The surface this antibody covers belongs to a BrnT family toxin from Chloroflexota. It is a partly hydrophobic patch of strands and loops, flanked by helices that carry histidines and basic side chains. All structures here are generated by a model, and all effects on binding are predicted by scoring those interfaces, with nothing measured.

Target sequence: MKIEELEWDDQNIEHIAKHEVTPQEVEDVCFGLHISQRVGERRHVLSGQSSAGKYLNVVVERLGGQRFRPITAFEMSDNYKRTYKKRLRGKGGT

Starting antibody Fv: VH: QVQLVQSGAEVKKPGASVKVSCKAFGYTFTDYLIHWVRQAPGQGLEWVGWIMPGYDLTNYAQKFQGRVTMTRDTSISTAYMELSRLRSDDTAVYYCARIRPPRSFVDPFPYWGQGTMVTVSS VL: DIQMTQSPSSVSASVGDRVTIACRASQSIINALNWYQQRPGKAPQLLIYAASKLQSGVPSRFSGSGSGTDFTLTINSLQPEDFATYYCQQSYGLRATFGGGTKLEIK

Residues are numbered sequentially along each chain. Antibody residues are marked heavy or light, and all others belong to the target. Each variant is compared with the parent sequence, the best design up to that point, which changes only where stated.

## Light I30Q

Light Ile30, in CDR-L1, rests against Arg82 and Lys86 on a target helix. What does the polar substitution I30Q do?

Result: It is computed to be unfavorable. Glutamine still reaches Lys86 but leaves Arg82, and heavy Asp107 switches its hydrogen bond from Ser77 to Asn79. Losing the Arg82 contact is a plausible cost.

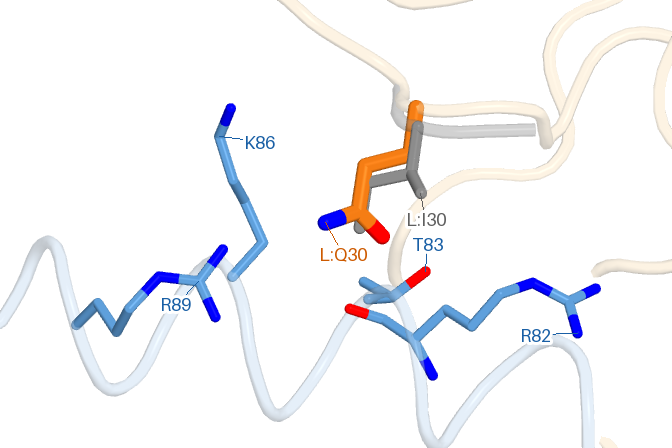
Light I30Q, with the old side chain in gray, the new one in orange, and target Arg82, Thr83, Lys86 and Arg89 in blue. These views use one predicted model apiece and draw its polar contacts as dashes; the text counts only contacts that most of the models share.

## Light Y92S

In CDR-L3, light Tyr92 lies across Thr83, Lys86 and Arg87. How does the much smaller side chain of Y92S fare?

Result: The variant is superior by the score and becomes the parent sequence. Serine trades the broad packing for a hydrogen bond to Thr83, while heavy Phe105 gains contact with Tyr80. Tyrosine may fit this helix imperfectly despite touching more of it.

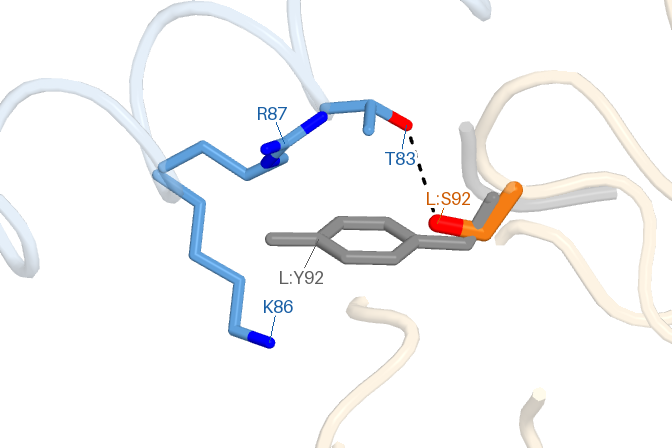
Light Y92S beside target Thr83, Lys86 and Arg87.

## Light I30Q with light Ser92

Light Ile30 still touches Arg82 and Lys86. With light Ser92 in place, what is the effect of I30Q?

Result: This time the score is about level. Glutamine contacts Lys86 and hydrogen-bonds to the backbone of Arg82, although heavy Phe105 loses Tyr80. The new bond may make up for the missing packing, which suggests that a substitution's effect depends on its neighbors.

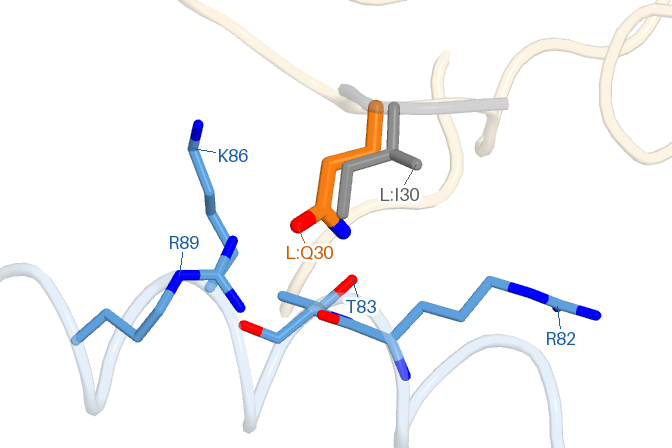
Light I30Q near target Arg82, Thr83, Lys86 and Arg89.

## Heavy R103F

Heavy Arg103, in CDR-H3, sits against His19 and Phe74. What happens when R103F replaces its charged chain with a ring?

Result: The substitution is computed to be favorable and is carried forward. Phenylalanine touches the same residues. Both are aromatic, so a flat, uncharged ring probably suits them better than flexible arginine does.

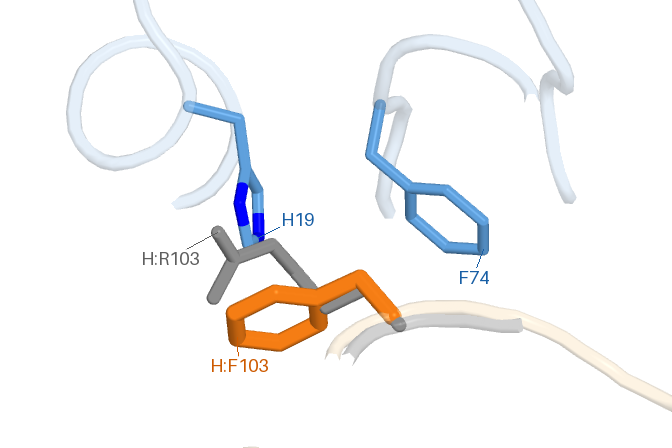
Heavy R103F with target His19 and Phe74.

## Light N31S

Light Asn31, in CDR-L1, both leans on Arg82 and hydrogen-bonds to it. Does shortening it with N31S matter?

Result: The change is computed to be roughly neutral. Serine keeps the hydrogen bond without the packing, and light Lys53 comes near the similarly charged Arg82. A small polar partner appears sufficient here.

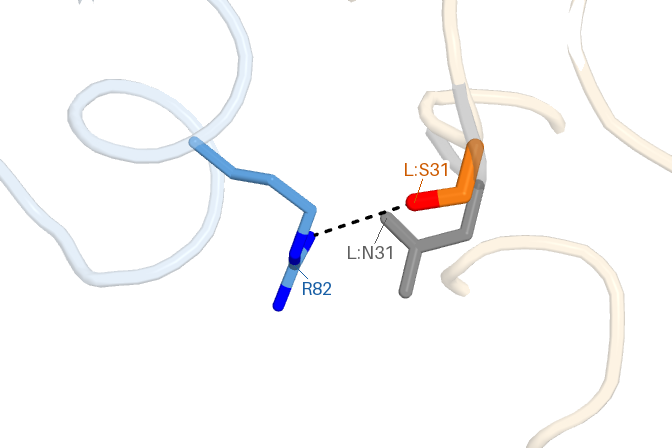
Light N31S next to target Arg82.

## Light I30G

What follows when light I30G removes the side chain that meets Arg82 and Lys86?

Result: By the score, this variant is inferior. Glycine only grazes Lys86 and has no contact with Arg82. The long hydrocarbon stems of these basic residues likely benefit from a side chain to lie against.

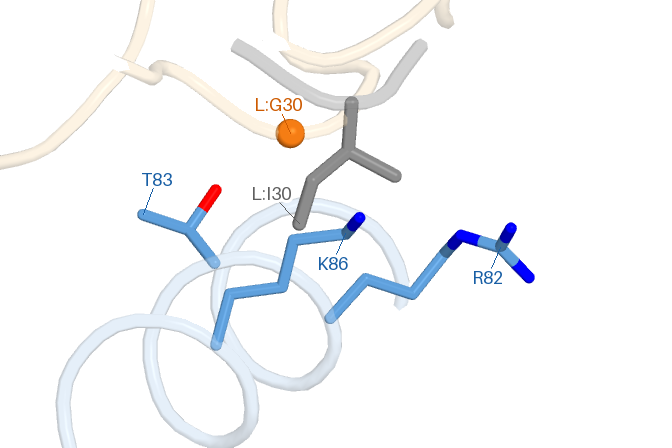
Light I30G facing target Arg82, Thr83 and Lys86.

## Light L94N

Light Leu94, in CDR-L3, nestles among Gln37, Val45 and Tyr80. How does L94N, similar in size but polar, compare?

Result: It is computed to be strongly unfavorable. Asparagine touches and hydrogen-bonds to Gln37 but gives up Val45 and Tyr80. Elsewhere, heavy Tyr55 loses Ile71, and hydrogen bonds form to His15 and Lys86. The added polar contacts apparently cannot replace leucine's hydrophobic fit.

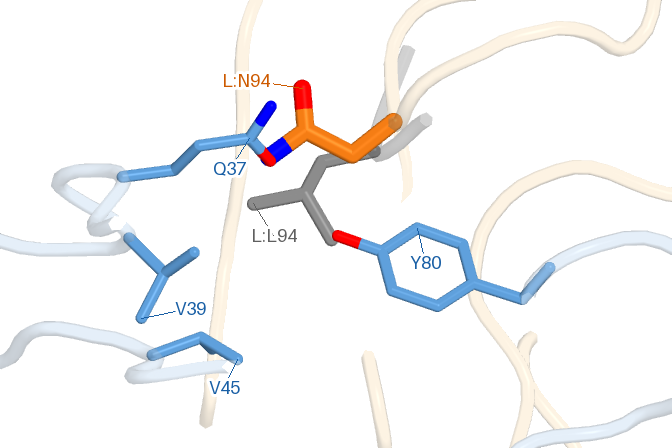
Light L94N among target Gln37, Val39, Val45 and Tyr80.

## Heavy F103S

The ring of heavy Phe103 meets His19 and Phe74. What does F103S do in its place?

Result: The variant is far inferior by the score. Serine retains only Phe74, and the next residues in the loop lose contacts too: heavy Ser104 with Ser77, heavy Phe105 with Tyr80, and heavy Val106 with Asn79. A large side chain here may help position much of CDR-H3.

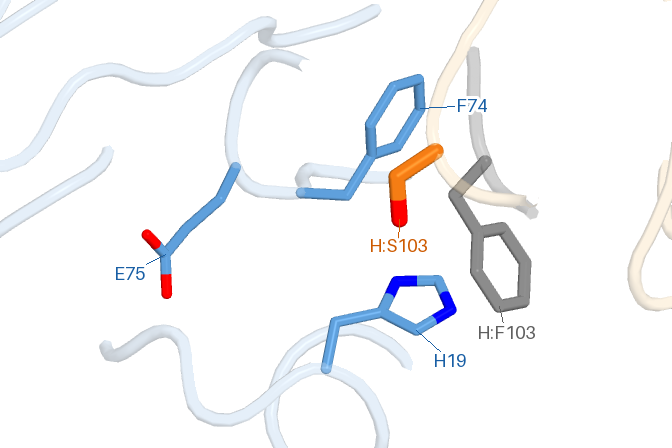
Heavy F103S near target His19, Phe74 and Glu75.

## Heavy D107N

Heavy Asp107, in CDR-H3, hydrogen-bonds to Ser77 and touches Asn79. What if D107N keeps the shape but removes the charge?

Result: The computed effect is highly unfavorable. The model cannot place this variant on the target reliably, so its contacts offer no explanation. The carboxylate may be needed for the Ser77 bond or for the loop's shape.

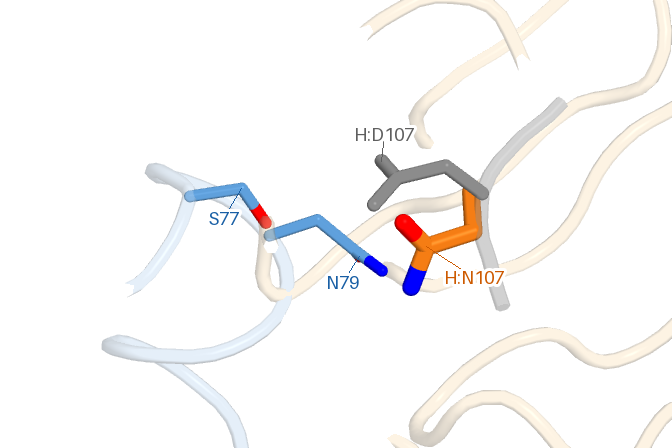
Heavy D107N, overlaid on the parent's pose, with target Ser77 and Asn79.

## Light I30L

Light I30L moves the branch point of the side chain lying against Arg82 and Lys86. How does that register?

Result: The score is essentially unchanged. Leucine contacts both residues, so aliphatic bulk seems to matter more than exact branching.

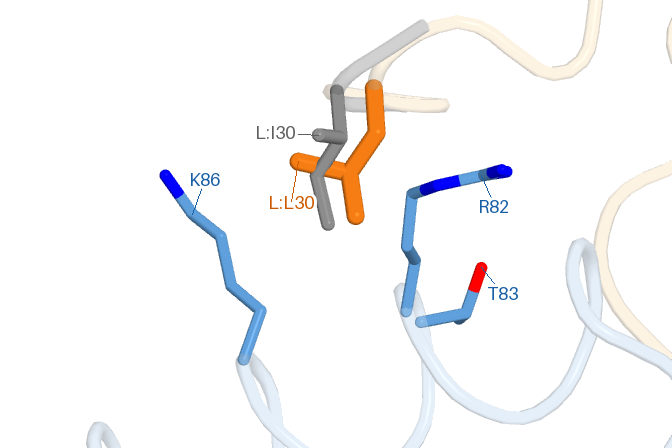
Light I30L alongside target Arg82, Thr83 and Lys86.

## Heavy F105Y

Heavy Phe105, in CDR-H3, is surrounded by Val45, Asn57, Phe74 and Tyr80. What comes of adding a hydroxyl with F105Y?

Result: This substitution is computed to be very unfavorable. Tyrosine keeps the other contacts but loses Val45, as does light Leu94. Heavy Tyr55 also leaves Ile71, and heavy Asp107 loses its bond to Ser77. The hydroxyl probably fits poorly in this largely hydrophobic spot and shifts the surrounding interface.

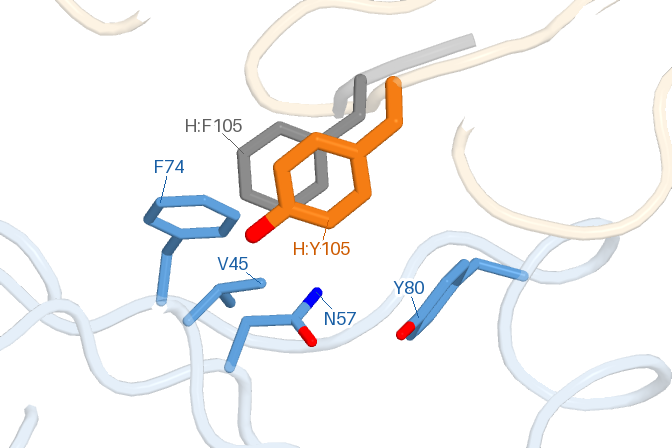
Heavy F105Y amid target Val45, Asn57, Phe74 and Tyr80.

## Light S92F

In the current parent sequence, light Ser92 simply rests on Thr83. How does an aromatic ring fare through S92F?

Result: Variant and parent score about alike. Phenylalanine touches Thr83 and Lys86, while heavy Tyr55 loses Ile71. Since a ring is tolerated, tyrosine's earlier disadvantage here may come from its ring hydroxyl or from the different parent.

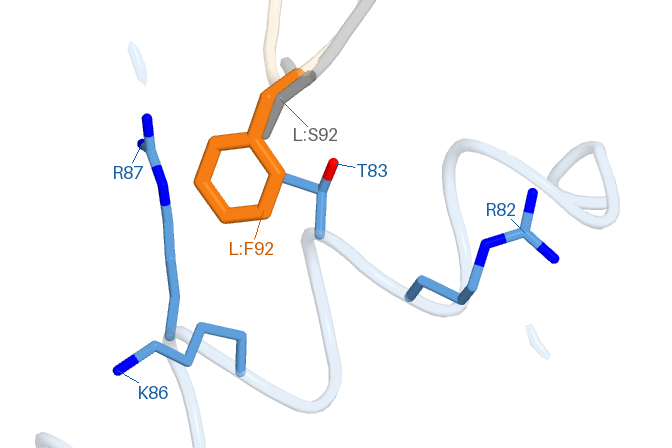
Light S92F with target Arg82, Thr83, Lys86 and Arg87.

## Light S92T

Light S92T adds a methyl group to the serine touching Thr83. What does that change?

Result: Its computed effect is close to neutral. Threonine likewise contacts only Thr83, so the methyl seems to find no further partner.

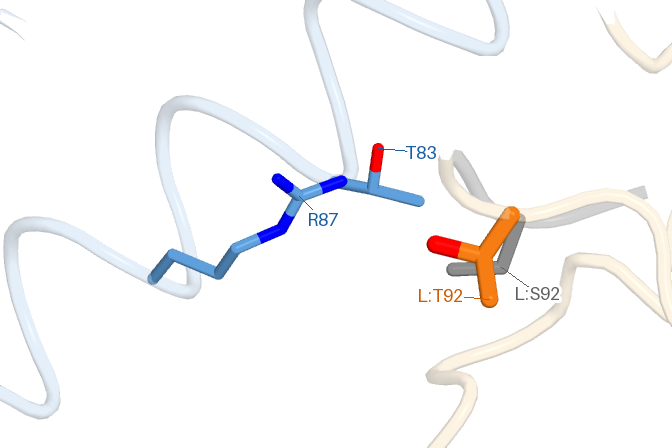
Light S92T beside target Thr83 and Arg87.

## Heavy G54E

Heavy Gly54, in CDR-H2, makes no consistent contact with the target. What happens when G54E gives it an acidic side chain?

Result: Superior by the score, this variant becomes the parent sequence. Glutamate reaches Lys18, lying against it and forming a salt bridge. Pairing opposite charges at a previously unused position is the likely benefit.

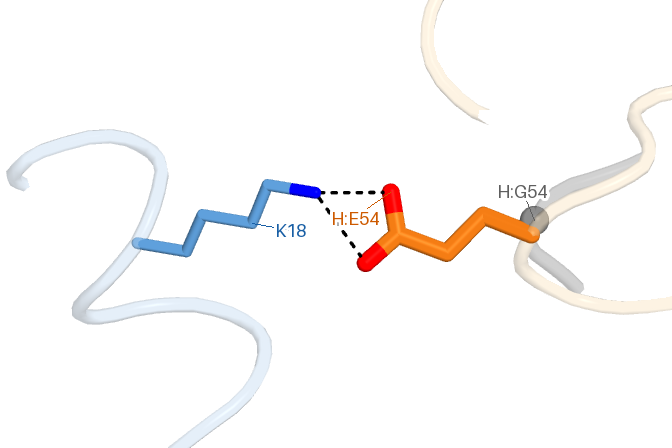
Heavy G54E and target Lys18.

## Heavy S104R

Heavy Ser104, in CDR-H3, hydrogen-bonds to Ser77. How does the long, basic side chain of S104R do?

Result: It is far inferior by the score. Arginine bonds to the Glu75 backbone and touches Met76 and Ser77, and the light chain gains contacts with Arg82 and Thr83. However, Ser77 loses its hydrogen bonds to this position and to heavy Asp107, and Asn79 loses its bond to the heavy Val106 backbone. The extra bulk likely disrupts a closely fitted polar network.

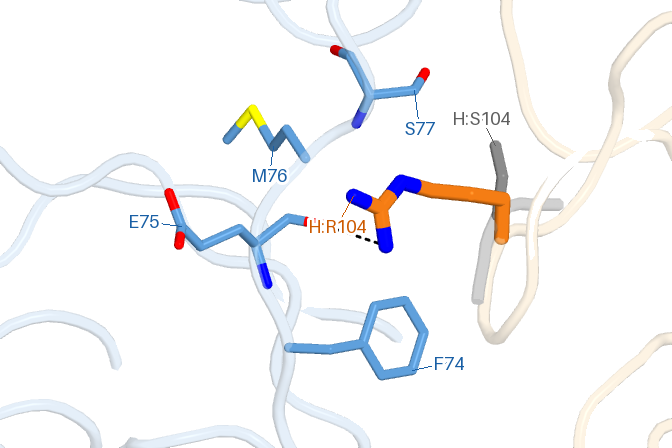
Heavy S104R along target Phe74, Glu75, Met76 and Ser77.

## Heavy L57D and light G93V

Heavy Leu57, in CDR-H2, contacts Val39, Arg43 and Val59, while light Gly93, in CDR-L3, just brushes Tyr80. What do heavy L57D and light G93V do together?

Result: The pair is computed to be strongly unfavorable, and no dependable model of the complex emerges. A charge beside the target valines could be costly, as could crowding where glycine sat, but neither substitution can be singled out.

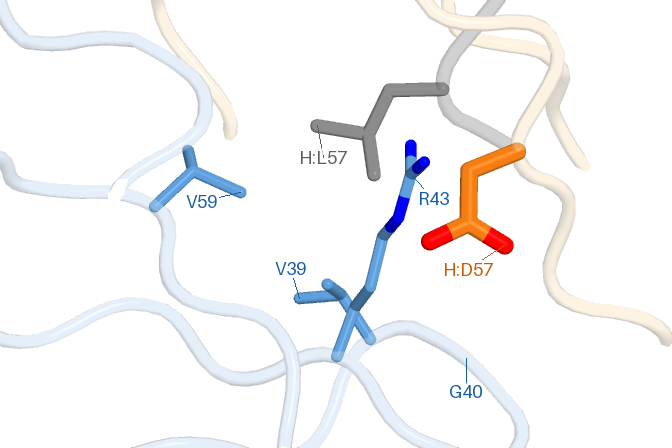
Heavy L57D near target Val39, Gly40, Arg43 and Val59.

## Heavy Y55V and light S92F

Heavy Tyr55, in CDR-H2, lies against His15, Ile71 and Thr72 and hydrogen-bonds to His19 and Thr72. Light Ser92 now only skims Thr83. How does heavy Y55V fare when combined with light S92F?

Result: The combination is computed to be favorable, and both substitutions are kept. Valine retains Ile71 and Thr72 and bonds through its backbone to Arg43, while phenylalanine covers Thr83, Lys86 and Arg87. Heavy Glu54 exchanges its Lys18 salt bridge for hydrogen bonds to His15 and His19, perhaps using room the tyrosine vacates. Light S92F alone is neutral in an earlier parent, which hints at a role for heavy Y55V, but that substitution is not tested alone.

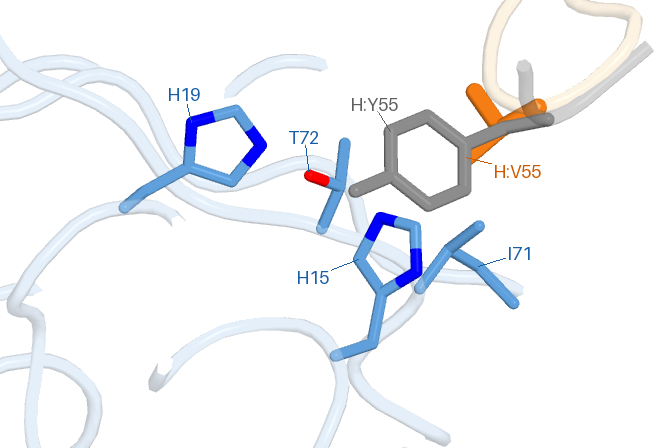
Heavy Y55V with target His15, His19, Ile71 and Thr72.

## Light I30Y

Light Ile30 now touches Arg82, Thr83 and Lys86. What does the larger, aromatic side chain of I30Y bring?

Result: The score marks it as inferior. Tyrosine keeps only Lys86, light Asn31 loses its bond to Arg82, and light Phe92 loses Lys86. The ring is probably too bulky to share this helix with its neighbors.

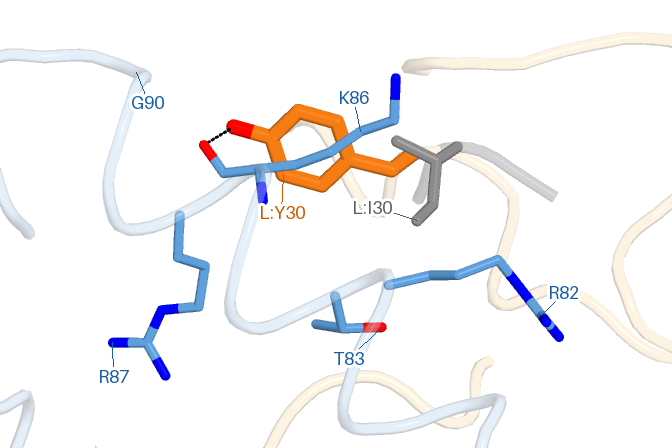
Light I30Y beside target Arg82, Thr83, Lys86 and Arg87.

## The best design and what the predictions favor

The best design carries heavy G54E, Y55V and R103F and light Y92F relative to the start, and it is far superior to the start by the score.

Its sequence: VH: QVQLVQSGAEVKKPGASVKVSCKAFGYTFTDYLIHWVRQAPGQGLEWVGWIMPEVDLTNYAQKFQGRVTMTRDTSISTAYMELSRLRSDDTAVYYCARIRPPFSFVDPFPYWGQGTMVTVSS VL: DIQMTQSPSSVSASVGDRVTIACRASQSIINALNWYQQRPGKAPQLLIYAASKLQSGVPSRFSGSGSGTDFTLTINSLQPEDFATYYCQQSFGLRATFGGGTKLEIK

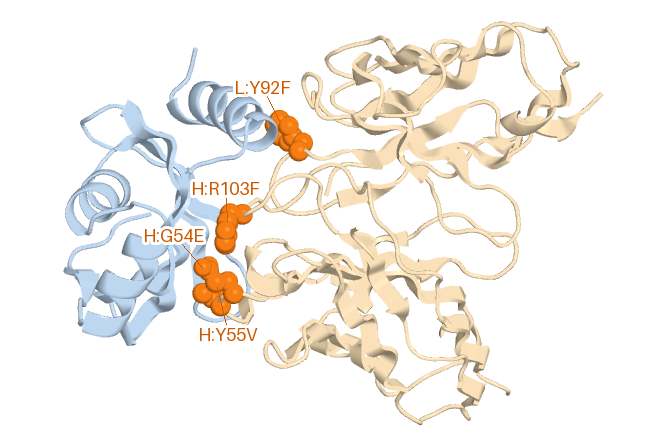
The final complex, with the target in pale blue, the antibody in pale orange, and side chains that differ from the start as orange spheres.

At the center of the site, the predictions favor hydrophobic side chains: heavy Phe103 against His19 and Phe74, and heavy Phe105 and light Leu94 around Val45. Next to these, they favor small heavy Ser104 and acidic heavy Asp107 bonding to Ser77, with backbone bonds to Asn79 intact. In CDR-H2, they favor heavy Glu54 within reach of Lys18 or the histidines, accompanied in the best design by compact heavy Val55 and by heavy Leu57 on Val39 and Val59.

The basic helix is more forgiving. Light position 30 does best when it keeps contact with Arg82, as isoleucine and leucine do, whereas glycine and tyrosine fall short. Light position 31 accepts asparagine or serine, and light position 92 accepts serine, threonine or phenylalanine, with tyrosine less favored.

For predicted binding, the main things to avoid are polar groups at heavy 105 or light 94, a small residue at heavy 103, a bulky one at heavy 104, loss of the charge at heavy 107, and the pairing of heavy L57D with light G93V.